# Editing a helical minibinder against a DUF5067 protein

Target, a DUF5067 domain-containing protein from Bacilli: MYKKLFFIGASVLLLAACSAEETNTDTQDKESSVEVVESVQAETVVESSEETPENSMEIVLGQPMELGDYTVTFQSYSLGIDYDGVNALIINYDWVNNSEDTIAPFMSFTTKAFQDGVQTGDVFMVDGVDLGIGQSEVRPGATITGAQEIVAIDDLTKSLELEVEELFSFSGDAYTTILDLSTIE

Starting minibinder, 63 residues: SEKMKKVERLFKELQERLRKTPETFMKAFNKLVEKGDVEGIRIVTLRNMALNIRDIRDFLRRA

Co-folded model of the target and the binder:
Amino acid sequence: MYKKLFFIGASVLLLAACSAEETNTDTQDKESSVEVVESVQAETVVESSEETPENSMEIVLGQPMELGDYTVTFQSYSLGIDYDGVNALIINYDWVNNSEDTIAPFMSFTTKAFQDGVQTGDVFMVDGVDLGIGQSEVRPGATITGAQEIVAIDDLTKSLELEVEELFSFSGDAYTTILDLSTIE
Amino acid sequence: SEKMKKVERLFKELQERLRKTPETFMKAFNKLVEKGDVEGIRIVTLRNMALNIRDIRDFLRRA
């Protein structure tokens, strides 16, 4: 029964459908501009992304981040350990659905972490974390509070750069910060 | 060409992310199966989907 849930892994089919829809829509609707955009944006973004994208804004605890039709406010950070002993940053956030659709926070934005310019791995299960809150659908205009996000930490002795972007945006606009992990419990 | 080499590098980076994330996902998934935690299984499965979407989006944006 549980193996059928994995094979029903409609998640895999849904991922392919999401990718195909997003890719096909962008490609079909922007064929003439894709070539121009690809030449300009891809090369420009790559060259400037080694440090921080030019459109970066700062992540500040308690201050709302505008990410498309969604507002995300990181409220606090804490440290945790995943099921396999990997260190993780736990991010507690609030989220507002300013869109016209019912959607869950986890489908609206994404968080990446870097140490020494290298993206950290992914984590899935951290004790004391309920990722299910951020997977709850939220009606247009509603707010959800106390949602949680997690990123891996590869080295507790180094700073951690966070980067937050709208999940379905190709703009490269991002909020970033550099955290001193020694100040976080 | 230079553009083709860039695309090949970016595609290898995407393949590595898509390979590595499934390994970590499967470890979490199998532990939750052992515990009979159906809600946990759903949660980590949905997270895996979102992370794969992120990685594919990043590849398409950079390519």

The site on the target mixed exposed hydrophobic side chains (Y83, F106, F124, M125 and the loop from L167 to F170) with charged ones (D84, K112, D122, E149 and E165). Binder helix 1 lay along the target's Y83 and F124 loops, while helix 2 ran from target L131 past F106 to F170. All structures and outcomes here were computed, so effects on binding are plausible predictions rather than measurements.

Each design was made from the best so far, the incumbent, and compared with it. Edits always refer to the binder, and were carried forward only if the design scored above the incumbent.

## The middle of helix 2

M49F scored about level with the incumbent. The methionine had rested against target F106 and M107, whereas the phenylalanine, in a shifted pose, only grazed target L13 and M107. A ring can look attractive beside another aromatic residue, but this one did not take up the flexible methionine's packing.

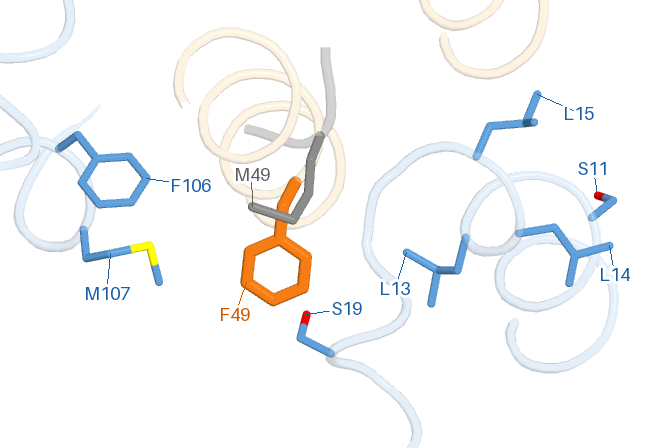
M49F, with the old side chain in gray, the new one in orange and target residues, including L13, F106 and M107, in blue. Throughout, dashed lines are the polar contacts of just the one model drawn; a bond that most other predictions lack is treated as absent in the text.

L46I, R47F and N48F together scored far below the incumbent. Binder L46 had lain against target F106 and Q135, and N48 against target F124. R47 had done more, forming a salt bridge with target E149, hydrogen bonding to the backbone of V123 and I150, and packing against F124 and I150. Phenylalanine cannot supply those polar bonds, which made R47F the natural suspect, but the variant could not be placed reliably and the edits were not separated.

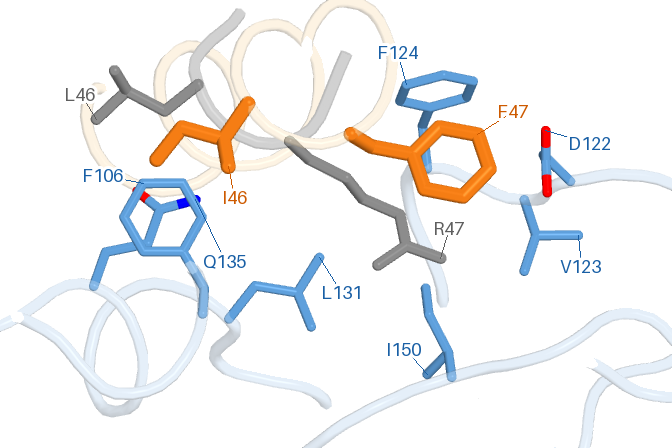
R47F and L46I, laid onto the earlier pose, near target F106, F124, Q135 and I150.

## Along helix 1

With K6T, the score was essentially unchanged. Neither lysine nor threonine made a lasting contact with the target from this early part of the helix. The pose moved and binder F25 left target F6, at no evident cost.

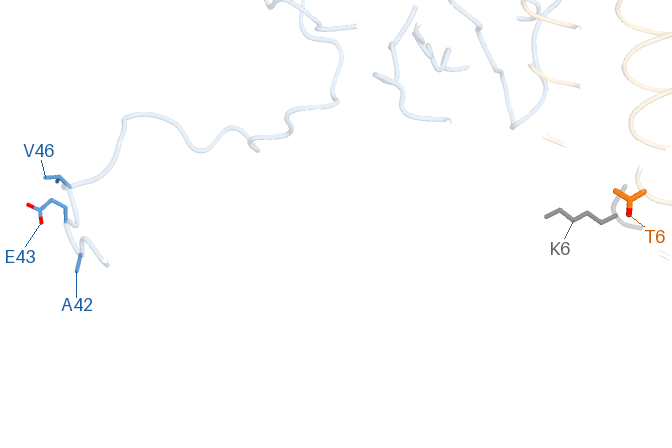
K6T, with target A42, E43 and V46.

T24S also scored on a par with the incumbent. Both side chains touched target F124, but the threonine's backbone hydrogen bond to target Y83 gave way to a bond from serine to the backbone of target D122. Binder R17 lost its polar links to target T120 and D122, while binder R57 gained one to target T110. These exchanges may have roughly cancelled.

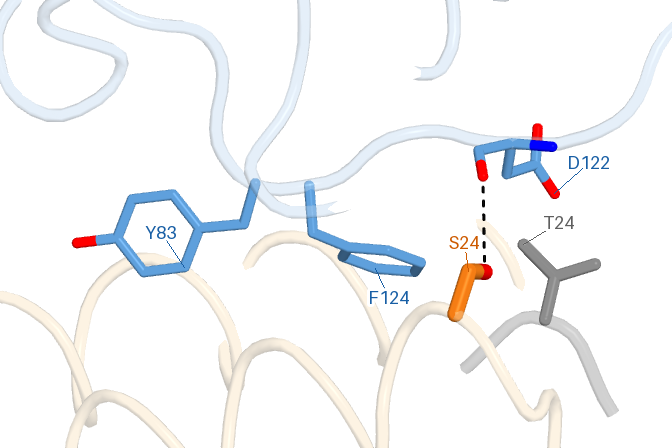
T24S beside target Y83, D122 and F124.

F25N scored below the incumbent. The phenylalanine had packed against target F6 and F124, and asparagine kept only F124. Since the F6 contact had already proved dispensable, a likelier cost was putting a small polar amide against the F124 ring. The binder also shifted, with R17 losing target Q119 and T120 and T24 losing its bond to target Y83, although some contacts formed elsewhere.

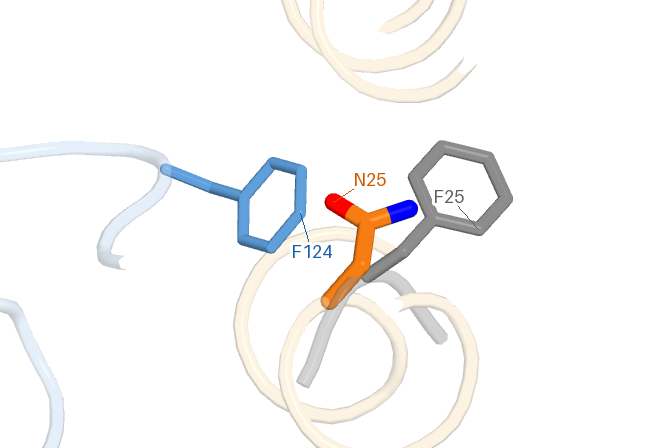
F25N at target F124, with the old binder laid onto the new pose.

K6R made no real difference to the score. Arginine, like lysine and threonine, found no steady partner on the target, so the charge at this position seemed to matter little.

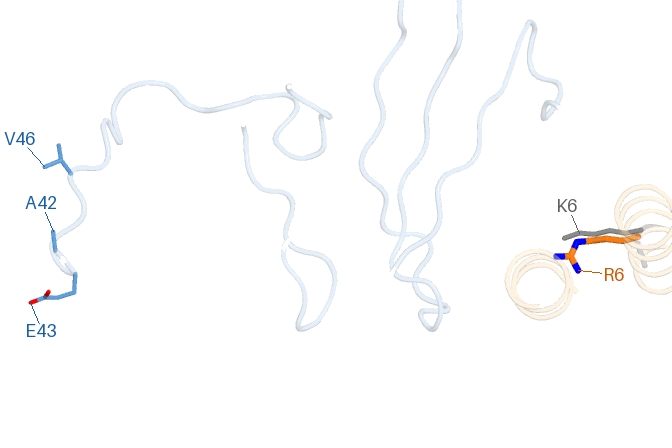
K6R, with target A42, E43 and V46.

## Helix 2, from target F106 to K112

A50Y scored about the same as the incumbent. Alanine had touched only target F106. Tyrosine kept that contact, reached target T110 and L167, and hydrogen bonded to T110 and the backbone of T111. There was evidently room for a large side chain, but its gains may have been offset by the shift in pose, in which binder I43 stopped packing against target Q135.

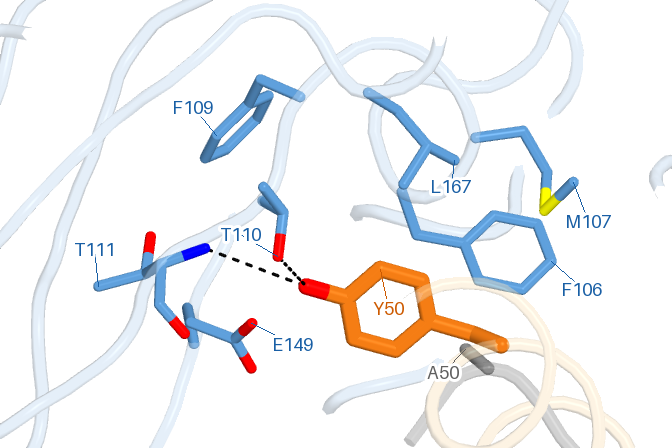
A50Y among target F106, T110, T111 and L167.

L46M left the score about where it was. Leucine had contacted target F106 and Q135, and methionine held only F106, while binder V44 picked up target M125. Either hydrophobic chain appeared adequate to cover the F106 ring.

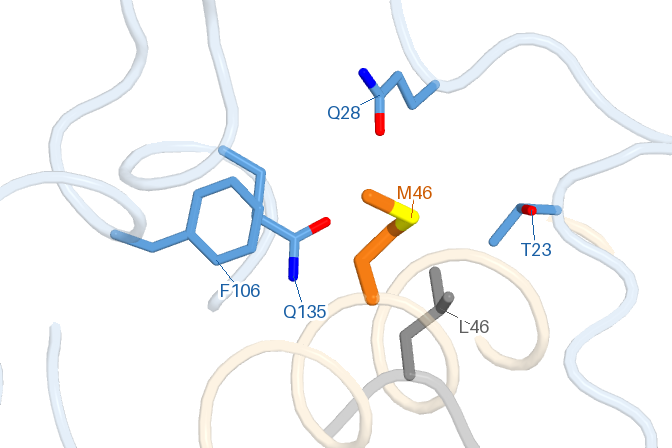
L46M near target F106 and Q135.

The I53W design roughly tied with the incumbent. Isoleucine had sat against target L167 and F168, and tryptophan added F170 and a hydrogen bond to the L167 backbone. An indole suits such a hydrophobic loop, and the contacts did not explain why it brought no benefit.

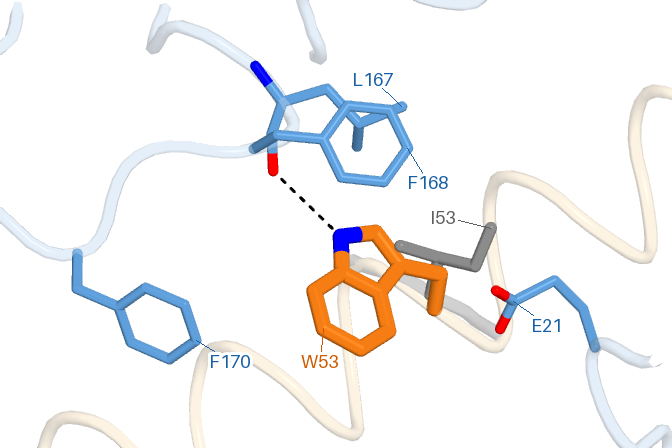
I53W at target L167, F168 and F170, with the old binder laid onto the new pose.

D58Y came in below the incumbent. The aspartate had formed a salt bridge with target K112, despite lying close to the like charge of target E165. Tyrosine merely brushed K112, and binder R57 lost its bond to the backbone of target E166. The salt bridge was probably worth more than any relief from repulsion.

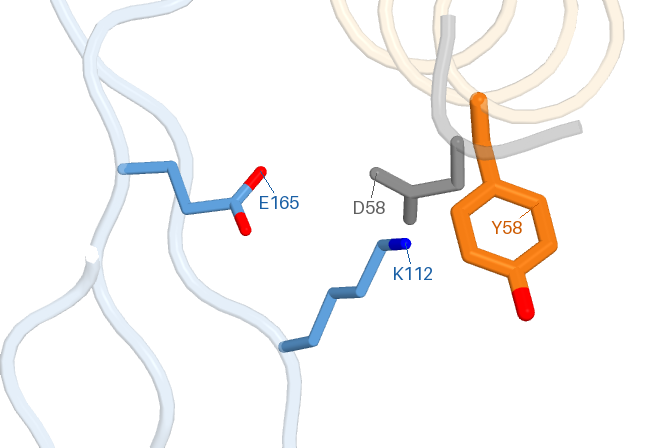
D58Y, with target K112 and E165.

## Both helices around target F124

The combination of A28W, L46T and R47V scored far below the incumbent. Binder A28, on helix 1, had fitted against target Y83 and M125, where tryptophan might be too bulky. On helix 2, threonine offered less hydrophobic surface for target F106, and valine could reproduce none of the arginine's polar bonds. Both are also β-branched, which helices tend to disfavor. With no dependable pose for the variant, these remained possibilities.

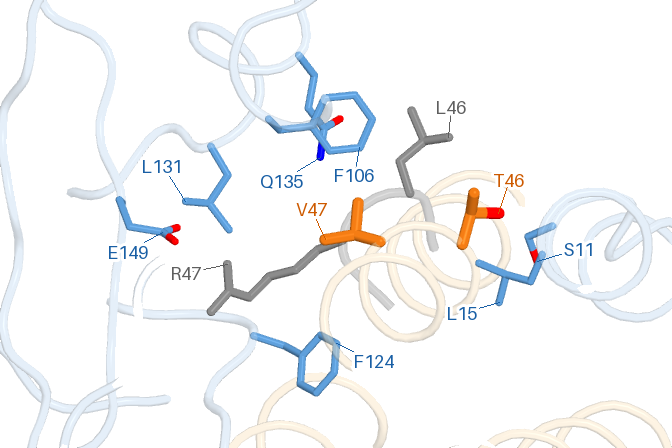
R47V and L46T, laid onto the earlier pose, near target F106, F124, Q135 and E149.

A design carrying R47E, N48Y and R57K scored below the incumbent. Binder E47 lay against target F124 and L131, but lacked the arginine's backbone bonds and its salt bridge to target E149. Binder Y48 stayed on target F124. Farther along helix 2, K57 preserved the contacts with target E165, S169 and F170 while giving up bonds to the E166 and L167 backbone. The charge reversal looked the most costly edit, though it was not tested alone.

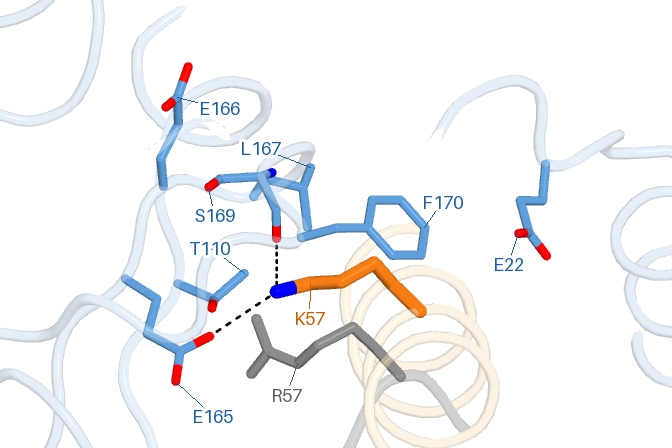
R57K beside target E165, E166, L167, S169 and F170.

F29M, R47A and I56L, made together, also fell below the incumbent. Alanine at 47 retained only the packing against target F124. On helix 1, M29 lost the phenylalanine's contact with target F6, while neither residue at 56 engaged the target steadily. Binder R17 also let go of target Q119, T120 and D122, so the loss of polar bonds from both helices may explain the result.

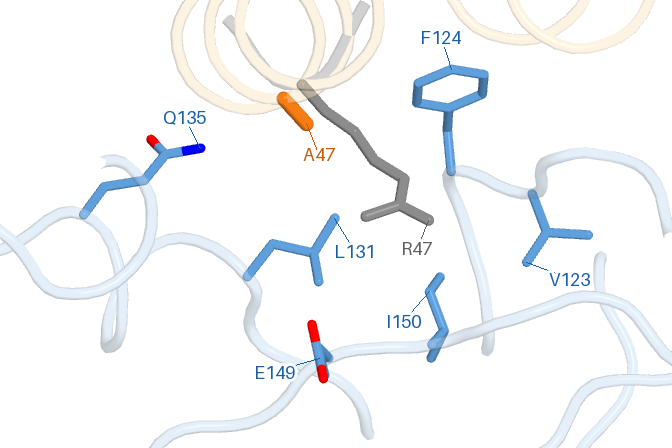
R47A among target V123, F124, E149 and I150.

With R47Y, I56T and R62M, the score dropped far below the incumbent's. No trustworthy pose emerged. Of these helix 2 positions, only 47 had been in steady contact with the target, which again pointed to the arginine, although a polar threonine at 56 could also have disturbed the binder's own packing.

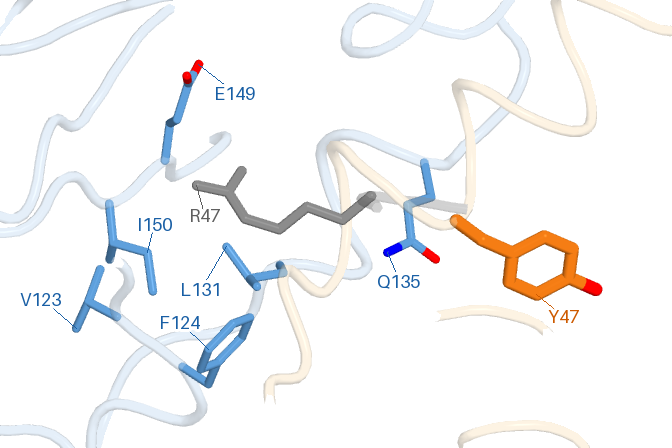
R47Y, laid onto the earlier pose, with target V123, F124, E149 and I150.

K31Y, N48F and R57K together scored above the incumbent, and all three were carried forward. On helix 1, K31 had touched only target Y83, whereas tyrosine spanned Y83 and M125. Binder F48 kept the asparagine's contact with target F124 and added target V12. Binder K57 again held target E165, S169 and F170 without the bonds to E166 and L167. As the pose adjusted, the backbone bond to target Y83 passed from binder T24 to K27, and binder D55 no longer sat near the like charge of target D122.

Better aromatic cover of the hydrophobic loops was a plausible cause, but no single edit could be credited. N48F and R57K had each appeared in a poorer design, which strengthened the suspicion that losing R47 had driven those results.

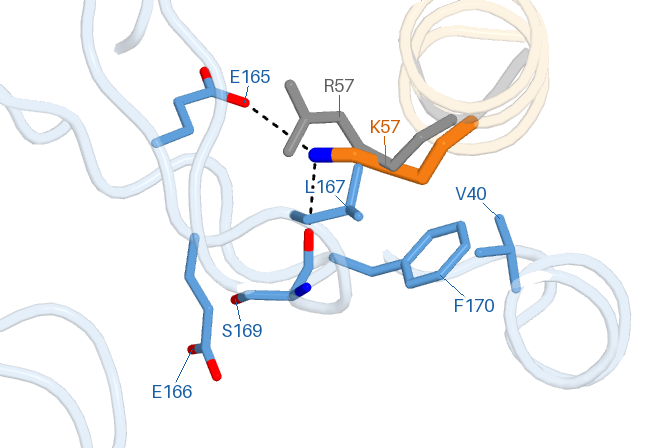
R57K near target E165, S169 and F170, with the old binder laid onto the new pose.

## The edge of the interface on helix 1

P22R scored above the new incumbent and was kept in turn. Neither proline nor arginine had a steady target contact, and binder V44 lost its packing against target M125, so the contacts did not explain the gain. Proline restricts the backbone and lacks an amide hydrogen, and replacing it may have let this part of the helix settle differently.

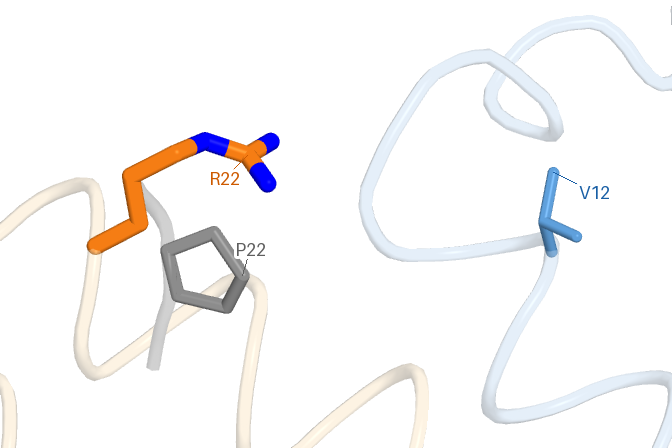
P22R, with target V12.

## The face of helix 2 over target F106

L46M, tried on this updated background, scored level with the incumbent. This time methionine matched the leucine's contacts with both target F106 and Q135, supporting the view that the two were interchangeable here.

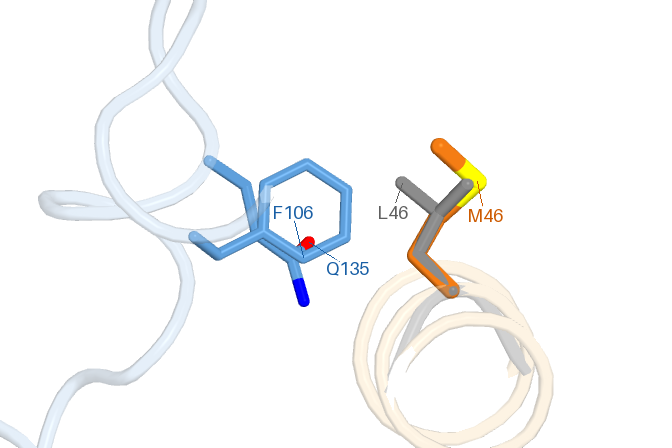
L46M at target F106 and Q135, with the old binder laid onto the new pose.

K3Q, F48M and A50E jointly scored below the incumbent. Position 3, on helix 1, had no steady target contact before or after. Binder M48 still touched target F124, though without an aromatic ring. Binder E50 added target M107 to the alanine's contact with F106, but brought a negative charge close to target E149. That repulsion, the lost ring, or both could have been responsible.

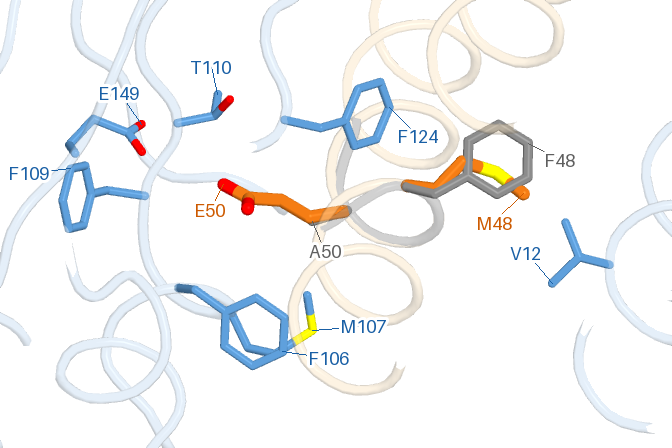
A50E and F48M near target F106, M107, F124 and E149, with the old binder laid onto the new pose.

## The whole interface

The best design carried P22R, K31Y, N48F and R57K. It scored far above the starting design, and its interface was predicted with confidence.

Final sequence: SEKMKKVERLFKELQERLRKTRETFMKAFNYLVEKGDVEGIRIVTLRFMALNIRDIKDFLRRA

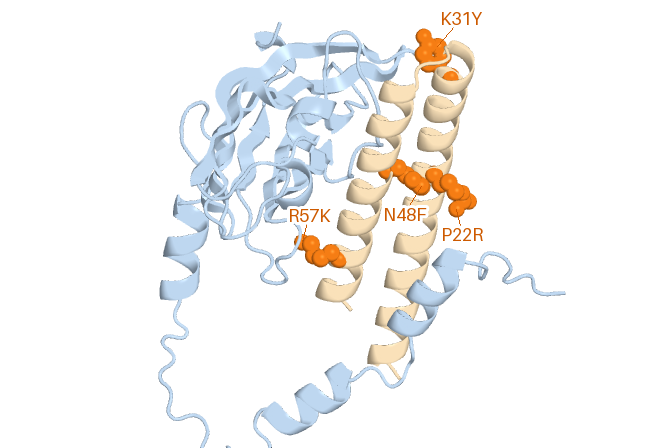
The final complex, with the target in pale blue, the binder in pale orange and side chains that differ from the start as orange spheres.

The predictions favored a binder that surrounded target F124 with hydrophobic side chains, here F25, V44, F48 and L51. They also favored covering target Y83 and M125 with binder A28, Y31 and L32. Along helix 2, nonpolar residues served at 43 against target L131, at 46, 49 and 50 against target F106, and at 53 against target L167 and F168. Larger rings at 49, 50 or 53 were tolerated without reward.

Among the polar positions, arginine at 47 looked most worth preserving, since it joined target E149 and the nearby backbone. Every design that replaced it scored lower, though always with other edits present. The favored design also paired binder R17 and R54 with target D122, K27 with target D84, K57 with target E165, and D58 with target K112, and it had arginine in place of proline at 22. The predictions argued against a small polar residue at 25, against giving up the salt bridge at 58 and, less certainly, against an acidic side chain at 47 or 50, near target E149.